Designing a minibinder against a dinitrogenase cofactor biosynthesis domain

The target, a bacterial dinitrogenase iron-molybdenum cofactor biosynthesis domain-containing protein: MKVAITSKGKTINAEIETRFSRCPFFVIVDTETGDSQAFENPGAPAKDAACMNTVKFLTDRGVKVVITGNVGHNAFVTIQDTPIRIYLGAKGTVRDALEDFEKRKLSRAKEPSVGFMEGLRKK

The starting 64-residue binder: DEEDEDELSPEEQFREFKANFKKELKKFKKMKKEGKAGKADMKFIKLFARVVMKIYRRFMEANA

Co-folded model of the target and the binder:
Amino acid sequence: MKVAITSKGKTINAEIETRFSRCPFFVIVDTETGDSQAFENPGAPAKDAACMNTVKFLTDRGVKVVITGNVGHNAFVTIQDTPIRIYLGAKGTVRDALEDFEKRKLSRAKEPSVGFMEGLRKK
Amino acid sequence: DEEDEDELSPEEQFREFKANFKKELKKFKKMKKEGKAGKADMKFIKLFARVVMKIYRRFMEANA
């Protein structure tokens, strides 16, 4: 299966990017072959609703799992309607995050992990 | 290093998602006219529409 990890750089040794929608790169690993490839995230430069562009990109590439630090409300709602599973709490390198995922040390997102805008325009 | 658009109000989220959906729908309709749209493109547009409706409902609940 294909696993996408949010990254600040183009290799498996790059530092994790904790943002999902506007991460600069995805490192996509095929867990069956061990192959990895980095892609620039088309959502990163988006002026608005970046998460829609990001999720479309991942869906088009057959990604089944996303590993990232955090996910926002808009991104969570968007990805929730896809077959993609998103795991949170990644830190260190892309390699570290993949290893933590394989060891079941990361939690699958059930709710947004950022979005402390409580009380702004929502009760 | 935390927010994509997470600080947006439900209303702003709805407007933003609606605008993006309209852009993607326009691209899809053009692809369809040119005979270049496939099942995956249609499936994605349907999913996009569902996401917009979910955000709309949350906006409506926030204003109830």
């Amino acid at each position: 299966m294909k696993v996408a990890i949010t990254s600040k750089g183009k290799t498996i040794n790059a530092e994790i990017e904790t943002r999902f929608s506007r991460c600069p790169f995805f490192v996509i690993v095929d867990t069956e072959t061990g192959d990895s490839q980095a892609f620039e995230n088309p959502g990163a430069p988006a002026k608005d609703a970046a998460c829609m562009n990001t999720v479309k990109f991942l869906t088009d590439r057959g990604v089944k799992v996303v590993i990232t630090g955090n996910v926002g409300h808009n991104a969570f709602v968007t990805i929730q309607d896809t077959p993609i599973r998103i795991y949170l709490g990644a830190k260190g390198t892309v390699r570290d995050a993949l290893e933590d995922f394989e060891k079941r040390k990361l939690s699958r997102a059930k709710e947004p992990s950022v979005g402390f805008m409580e009380g702004l325009r929502k009760k | 290093d935390e927010e994509d658009e997470d600080e947006l109000s439900p209303e702003e989220q709805f407007r933003e998602f609606k605008a993006n959906f309209k852009k993607e729908l326009k691209k899809f309709k053009k692809m369809k006219k040119e005979g270049k749209a496939g099942k995956a493109d249609m499936k994605f547009i349907k999913l996009f529409a569902r996401v917009v409706m979910k955000i709309y409902r949350r906006f409506m609940e926030a204003n109830a």

The site spans two helical stretches of the target, Cys51 to Asp60 and His73 to Asp81, and nearby loops that include Ser21, Arg22 and Asp48. The binder has an acidic N-terminal tail and two helices, and initially has no reliable docked position. All structures and binding outcomes here come from prediction, not laboratory measurement. Each candidate is built on and compared with the best design so far, the incumbent.

The first candidate, Glu16Gln in helix 1, is a better predicted binder and becomes the incumbent. The binder now docks, with Gln16 against the target's Asp48. Removing a negative charge beside that carboxylate plausibly relieves repulsion.

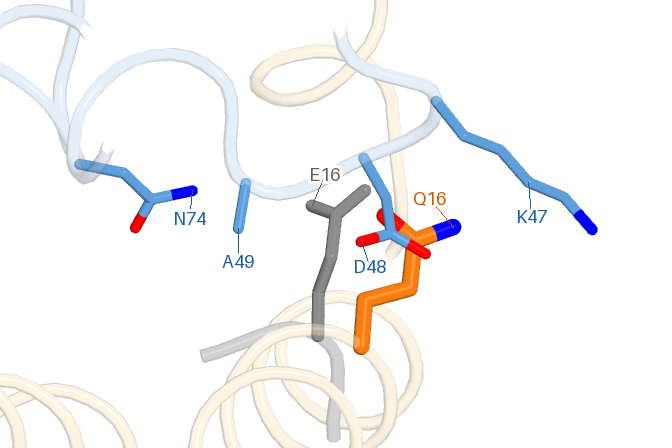
Glu16Gln near target Asp48 and Ala49, with the old side chain gray, the new one orange and target residues blue. Each close-up shows one of several predicted models, with close polar atoms joined by dashes; the text counts only contacts that most of the models share.

Lys43Arg, in helix 2, leaves predicted binding about the same and is not kept. Neither side chain holds a lasting contact with the target, while the binder's Glu2 loses touch with target Val71 and Gly72.

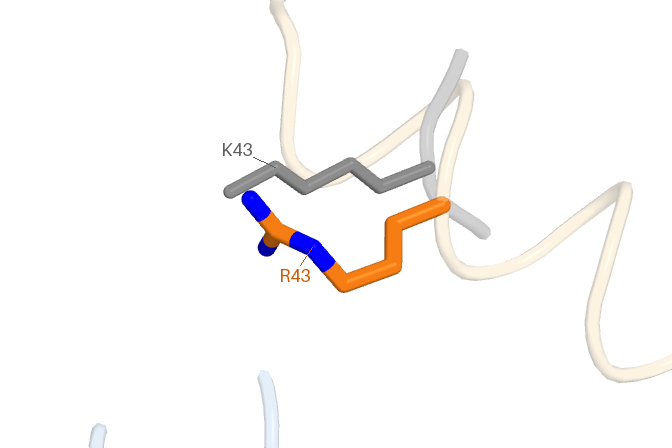
Lys43Arg, with no target residue close enough to draw.

With Phe44Tyr, also in helix 2, the modelled interaction gets stronger, and the tyrosine stays. Phenylalanine lay against target Met52 and Lys56, whereas tyrosine keeps only Lys56, and the binder's Glu2 loses a hydrogen bond to the target's Phe20 backbone. These contacts do not explain the gain.

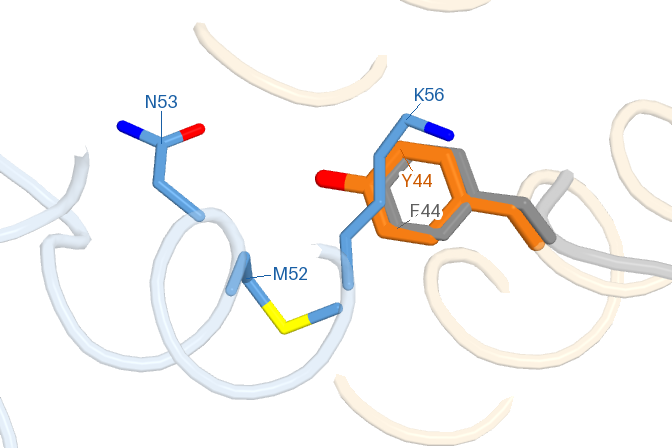
Phe44Tyr beside target Met52, Asn53 and Lys56.

Glu5Gln, in the tail, scores below the incumbent. The glutamate formed a salt bridge with target Arg22 and a hydrogen bond to the Ala49 backbone. Glutamine holds neither and the binder shifts, suggesting that this arrangement relied on the charge.

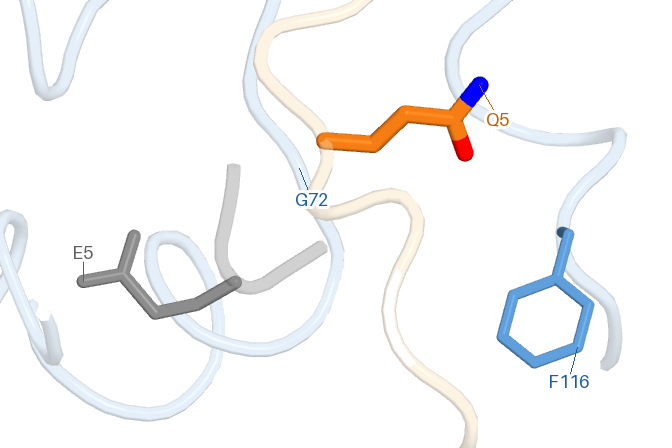
Glu5Gln with target Gly72 and Phe116, the old binder overlaid on the new pose.

Glu3His with Arg58Thr is predicted to be severely damaging. Glu3 had hydrogen bonded to target Ser21, and Arg58, in helix 2, to target His73 and Asn74. The variant no longer docks convincingly, and either mutation could be responsible.

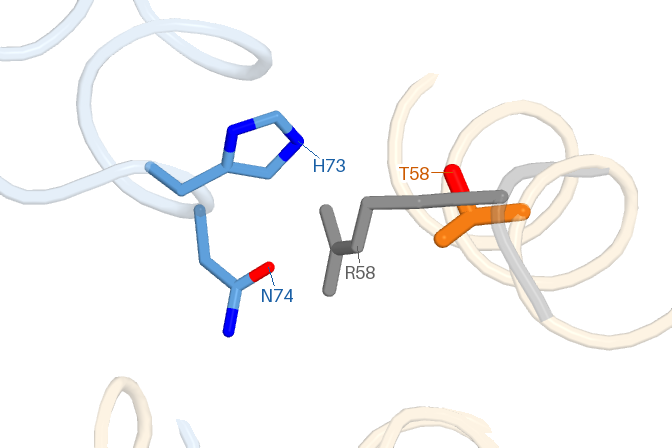
Arg58Thr near target His73 and Asn74, overlaid on the earlier pose.

Glu3Asp alone scores above the incumbent and replaces it. The shorter acid rests less on target Ser21 but keeps the hydrogen bond, and the binder's Asn20 gains one to the target's Asp48 backbone. A shorter reach may let the binder settle more comfortably.

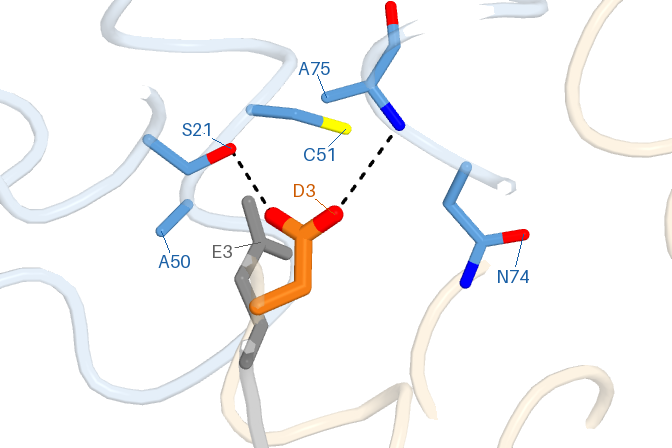
Glu3Asp among target Ser21, Cys51 and Asn74.

Val51Asn, in helix 2, gives a far poorer predicted binder, with no dependable placement. Valine sat against the target's Met52 and Thr78. A polar amide is probably costly to bury on that largely nonpolar surface.

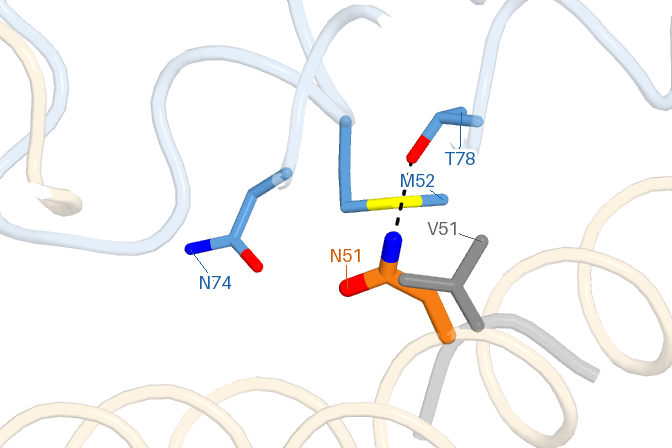
Val51Asn near target Met52, Asn74 and Thr78.

The next candidate combines Leu8Met, Phe48Leu, Arg50Met and Arg58Gln, and the modelled interaction gets much weaker. Leu8 had no regular partner, but Phe48 lay on target Met52, Arg50 paired with target Asp81, and Arg58 engaged target His73, Asn74 and Phe116. Reliable docking disappears, perhaps because so much of helix 2's face changes at once.

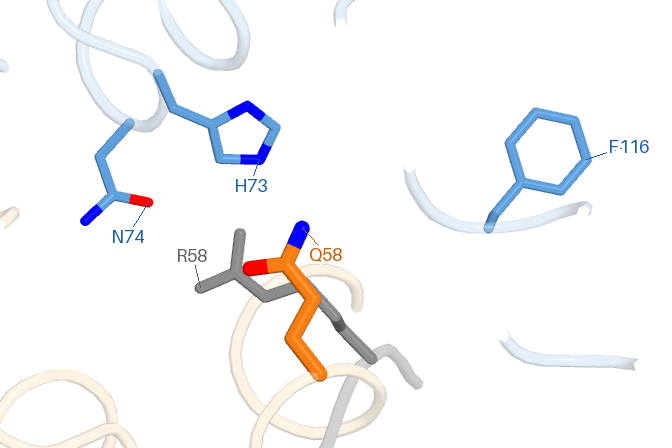
Arg58Gln beside target His73, Asn74 and Phe116.

Phe48Met by itself scores far below the incumbent. Methionine still reaches target Met52, but the binder's Leu47 comes off that residue and its Asn20 loses hydrogen bonding to target Asp48. The rigid aromatic ring seems to support the surrounding interface in a way a flexible chain cannot.

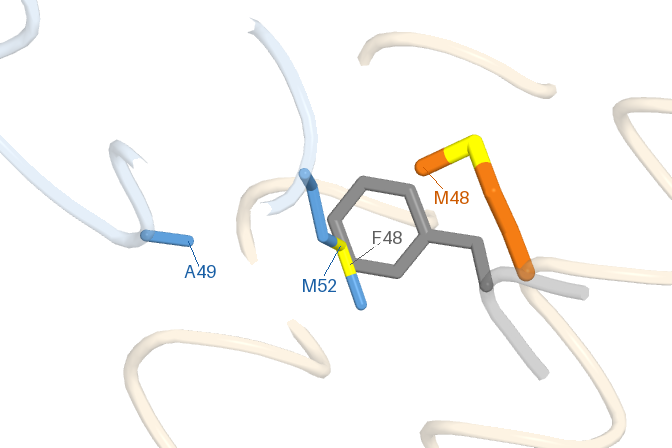
Phe48Met near target Ala49 and Met52.

Glu5Phe is predicted to be highly damaging. In this incumbent, Glu5 lies against target Asp48 and bonds to the Ala49 backbone, whereas the ring goes to Asn74. The binder's Asp3 takes over Asp4's salt bridge with target Arg22 but gives up Ser21, and its Asn20 loses the Asp48 backbone bond. The bulk appears to disorganize the tail's polar contacts.

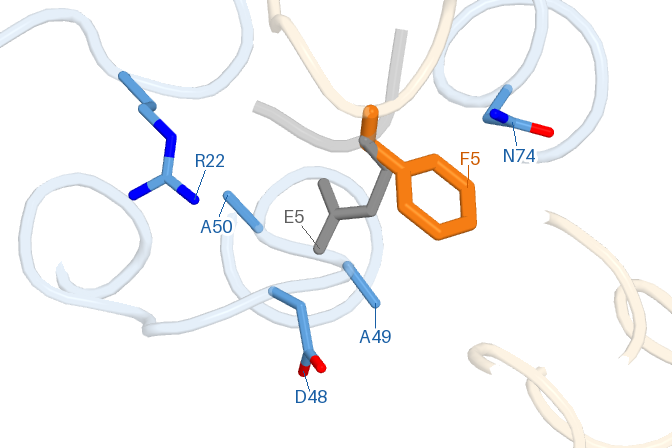
Glu5Phe among target Arg22, Asp48, Ala49 and Asn74.

Together, Asp3Met, Glu7Lys, Phe17Leu and Val51Ile make a much poorer predicted binder that finds no settled position. Asp3 had bonded to target Ser21, Glu7 had grazed Lys122, and Val51 had met Met52 and Thr78. Phe17, in helix 1, had nestled among target Ala49, Cys51, Met52 and Asn74. Shrinking that ring could be costly, but no mutation is isolated.

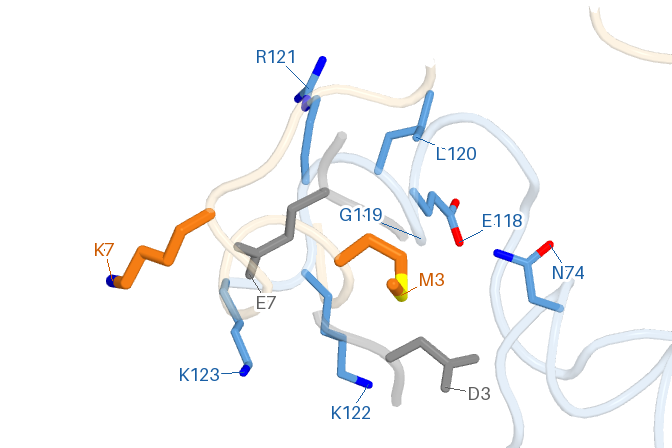
Asp3Met and Glu7Lys with target Asn74 and Glu118 to Lys123, overlaid on the earlier pose.

Glu5Gly with Lys23Arg is predicted to be advantageous, and both carry forward. In helix 1, Arg23 forms a salt bridge with target Asp48 that lysine did not. Gly5 gives up the glutamate's contacts and only brushes target Asn74. The binder repositions, its Asp4 leaving target Arg22 to bond with Ser21, in place of Asp3, and with the Ala50 and Cys51 backbone. So Glu5 is dispensable here, perhaps because glycine frees the tail or because the new bridge compensates.

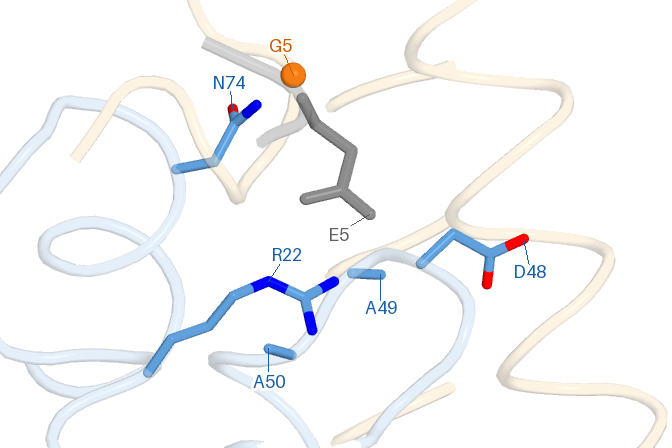
Glu5Gly near target Arg22, Asp48 and Asn74.

Ile55Leu, in helix 2, is predicted to be tolerated, without gain, and the incumbent stands. Leucine sits more fully against target Asn74, but the binder moves and trades contacts: its Asp3 replaces Asp4 at target Ser21, and its Tyr44 reaches Met52 while its Asp6 leaves His73.

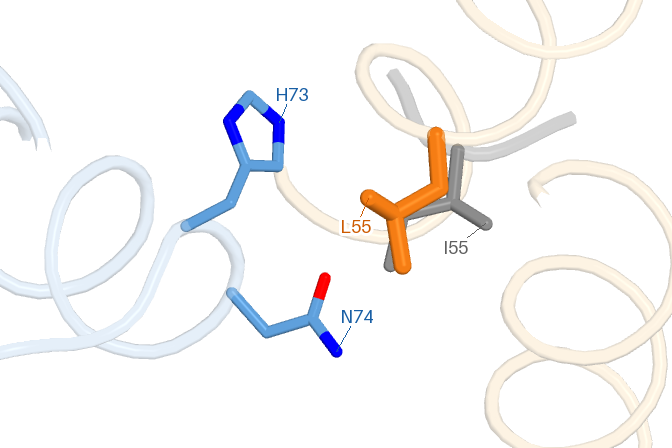
Ile55Leu beside target His73 and Asn74.

The modelled interaction gets weaker with Asp6Gln, Gln13Ser, Phe21Met and Arg50Glu. Ser13 preserves the hydrogen bond to target Asn74, and position 21 still only skims Met52. Gln6, however, loses the aspartate's hold on target Gly72 to Asn74, and Glu50 turns a salt bridge with target Asp81 into a meeting of like charges. These are the likelier culprits in a binder that also shifts.

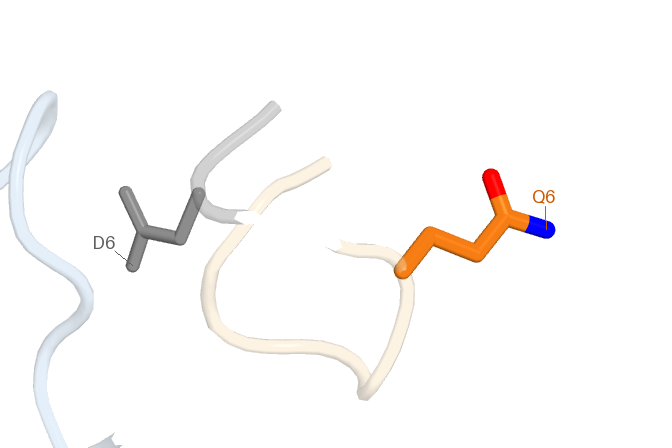
Asp6Gln, the old binder overlaid on the new pose, with no target residue close enough to draw.

Asp3Val, Asp4Glu, Gln16Val and Ile55Lys together score far below the incumbent, with no trustworthy docking. Asp3 had paired with target Arg22, Asp4 had bonded to Ser21 and the nearby backbone, Gln16 had rested on Asp48, and Ile55 had just reached Asn74. Disturbing both tail aspartates may matter most, though the effects cannot be separated.

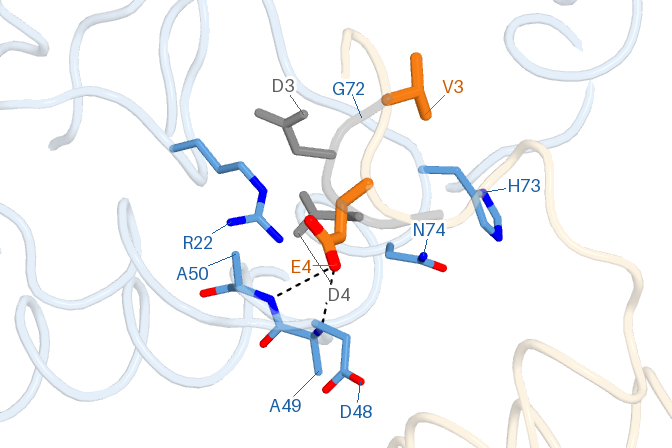
Asp3Val and Asp4Glu near target Arg22, Ala50 and Asn74.

Asn20Lys, in helix 1, is a better predicted binder and takes over as incumbent. Lysine retains the hydrogen bonds to target Asn53 and the Asp48 and Ala49 backbone, and adds a salt bridge to Asp48, the probable source of the gain. Position 20 leaves target Met52, which the binder's Tyr44 and Leu47 now contact, while its Glu24 loses a bond to Asn53.

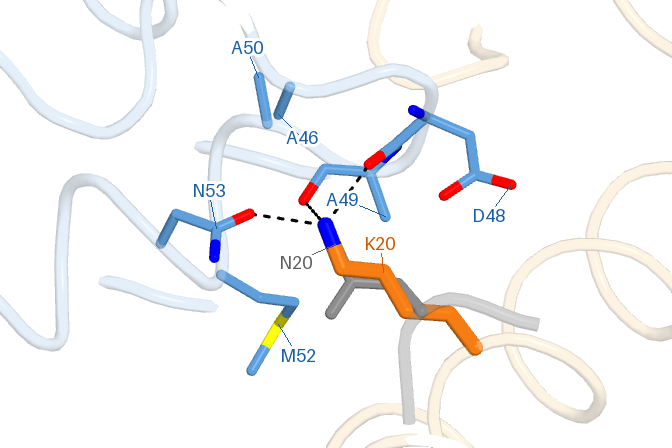
Asn20Lys among target Asp48, Ala49, Met52 and Asn53.

On this incumbent, Ile55Leu scores about level and is set aside. Leucine lightly touches target His73 as well as Asn74, while the binder's Gln13 loses its hydrogen bond to Asn74.

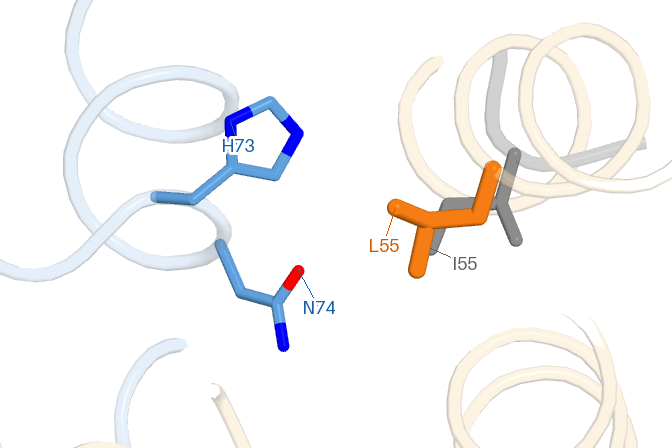
Ile55Leu near target His73 and Asn74.

Combining Glu2Asp, Gln13Ser, Lys43Arg and Ile55Leu makes the modelled interaction stronger, and all are kept. Position 2 exchanges a salt bridge with target Arg19 for contact with Asn74, Ser13 keeps the bond to Asn74, and Leu55 settles against it. Arg43 now pairs with target Asp60. As the binder shifts, its Asp1 bridges to target Arg22 and its Gln16 bonds to the Ala49 backbone, while its Asp4 releases Ala50 and Cys51. Lys43Arg and Ile55Leu were each neutral alone in earlier designs, so the gain may depend on the combination.

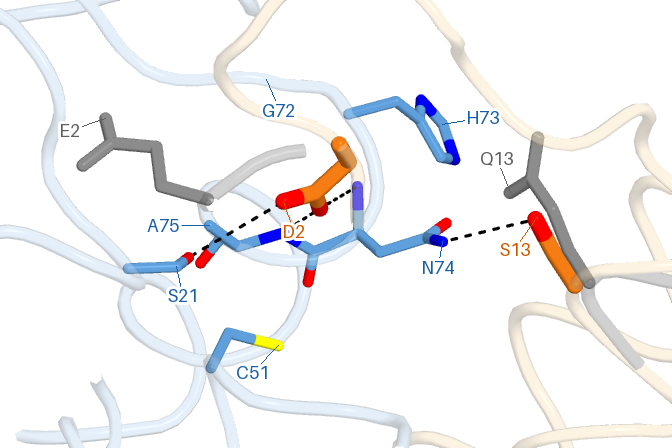
Glu2Asp and Gln13Ser with target Ser21, His73 and Asn74, the old binder overlaid on the new pose.

That candidate is the best overall, a far better predicted binder than the start, with a confidently modelled interface: DDDDGDELSPEESFRQFKAKFKRELKKFKKMKKEGKAGKADMRYIKLFARVVMKLYRRFMEANA

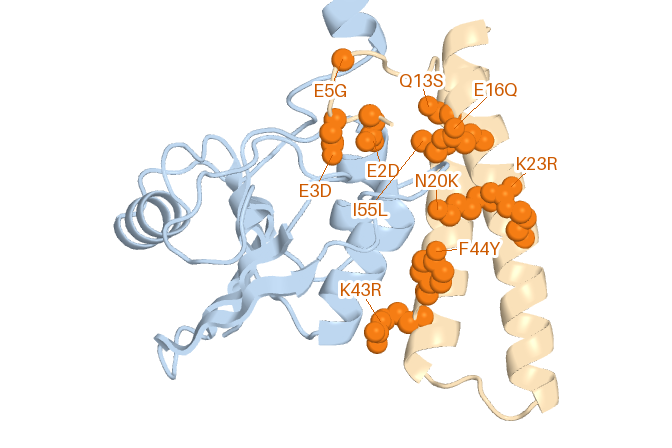
The final complex, target pale blue and binder pale orange, with side chains that differ from the start as orange spheres.

The predictions favor a nonpolar center around the target's Met52, made from binder Phe17, Tyr44, Leu47, Phe48 and Val51. Keep the ring at 48 and avoid a polar residue at 51, since single changes there are very costly in the models.

Around that center, they favor complementary charge. Target Asp48 suits a neutral Gln16 and positive Lys20 and Arg23, target Asp81 pairs with binder Arg50 and Lys54, and target Asp60 with binder Arg43. Avoid acids facing these aspartates. Binder Ser13, Leu55 and Arg58 cover target His73 and Asn74, although isoleucine does about as well at 55 and the case for Arg58 rests on combined mutations.

Finally, the models favor an acidic tail beside target Ser21 and Arg22, with aspartate at binder position 3. Glycine serves at position 5 alongside Arg23, whereas glutamine and especially phenylalanine there weaken predicted binding.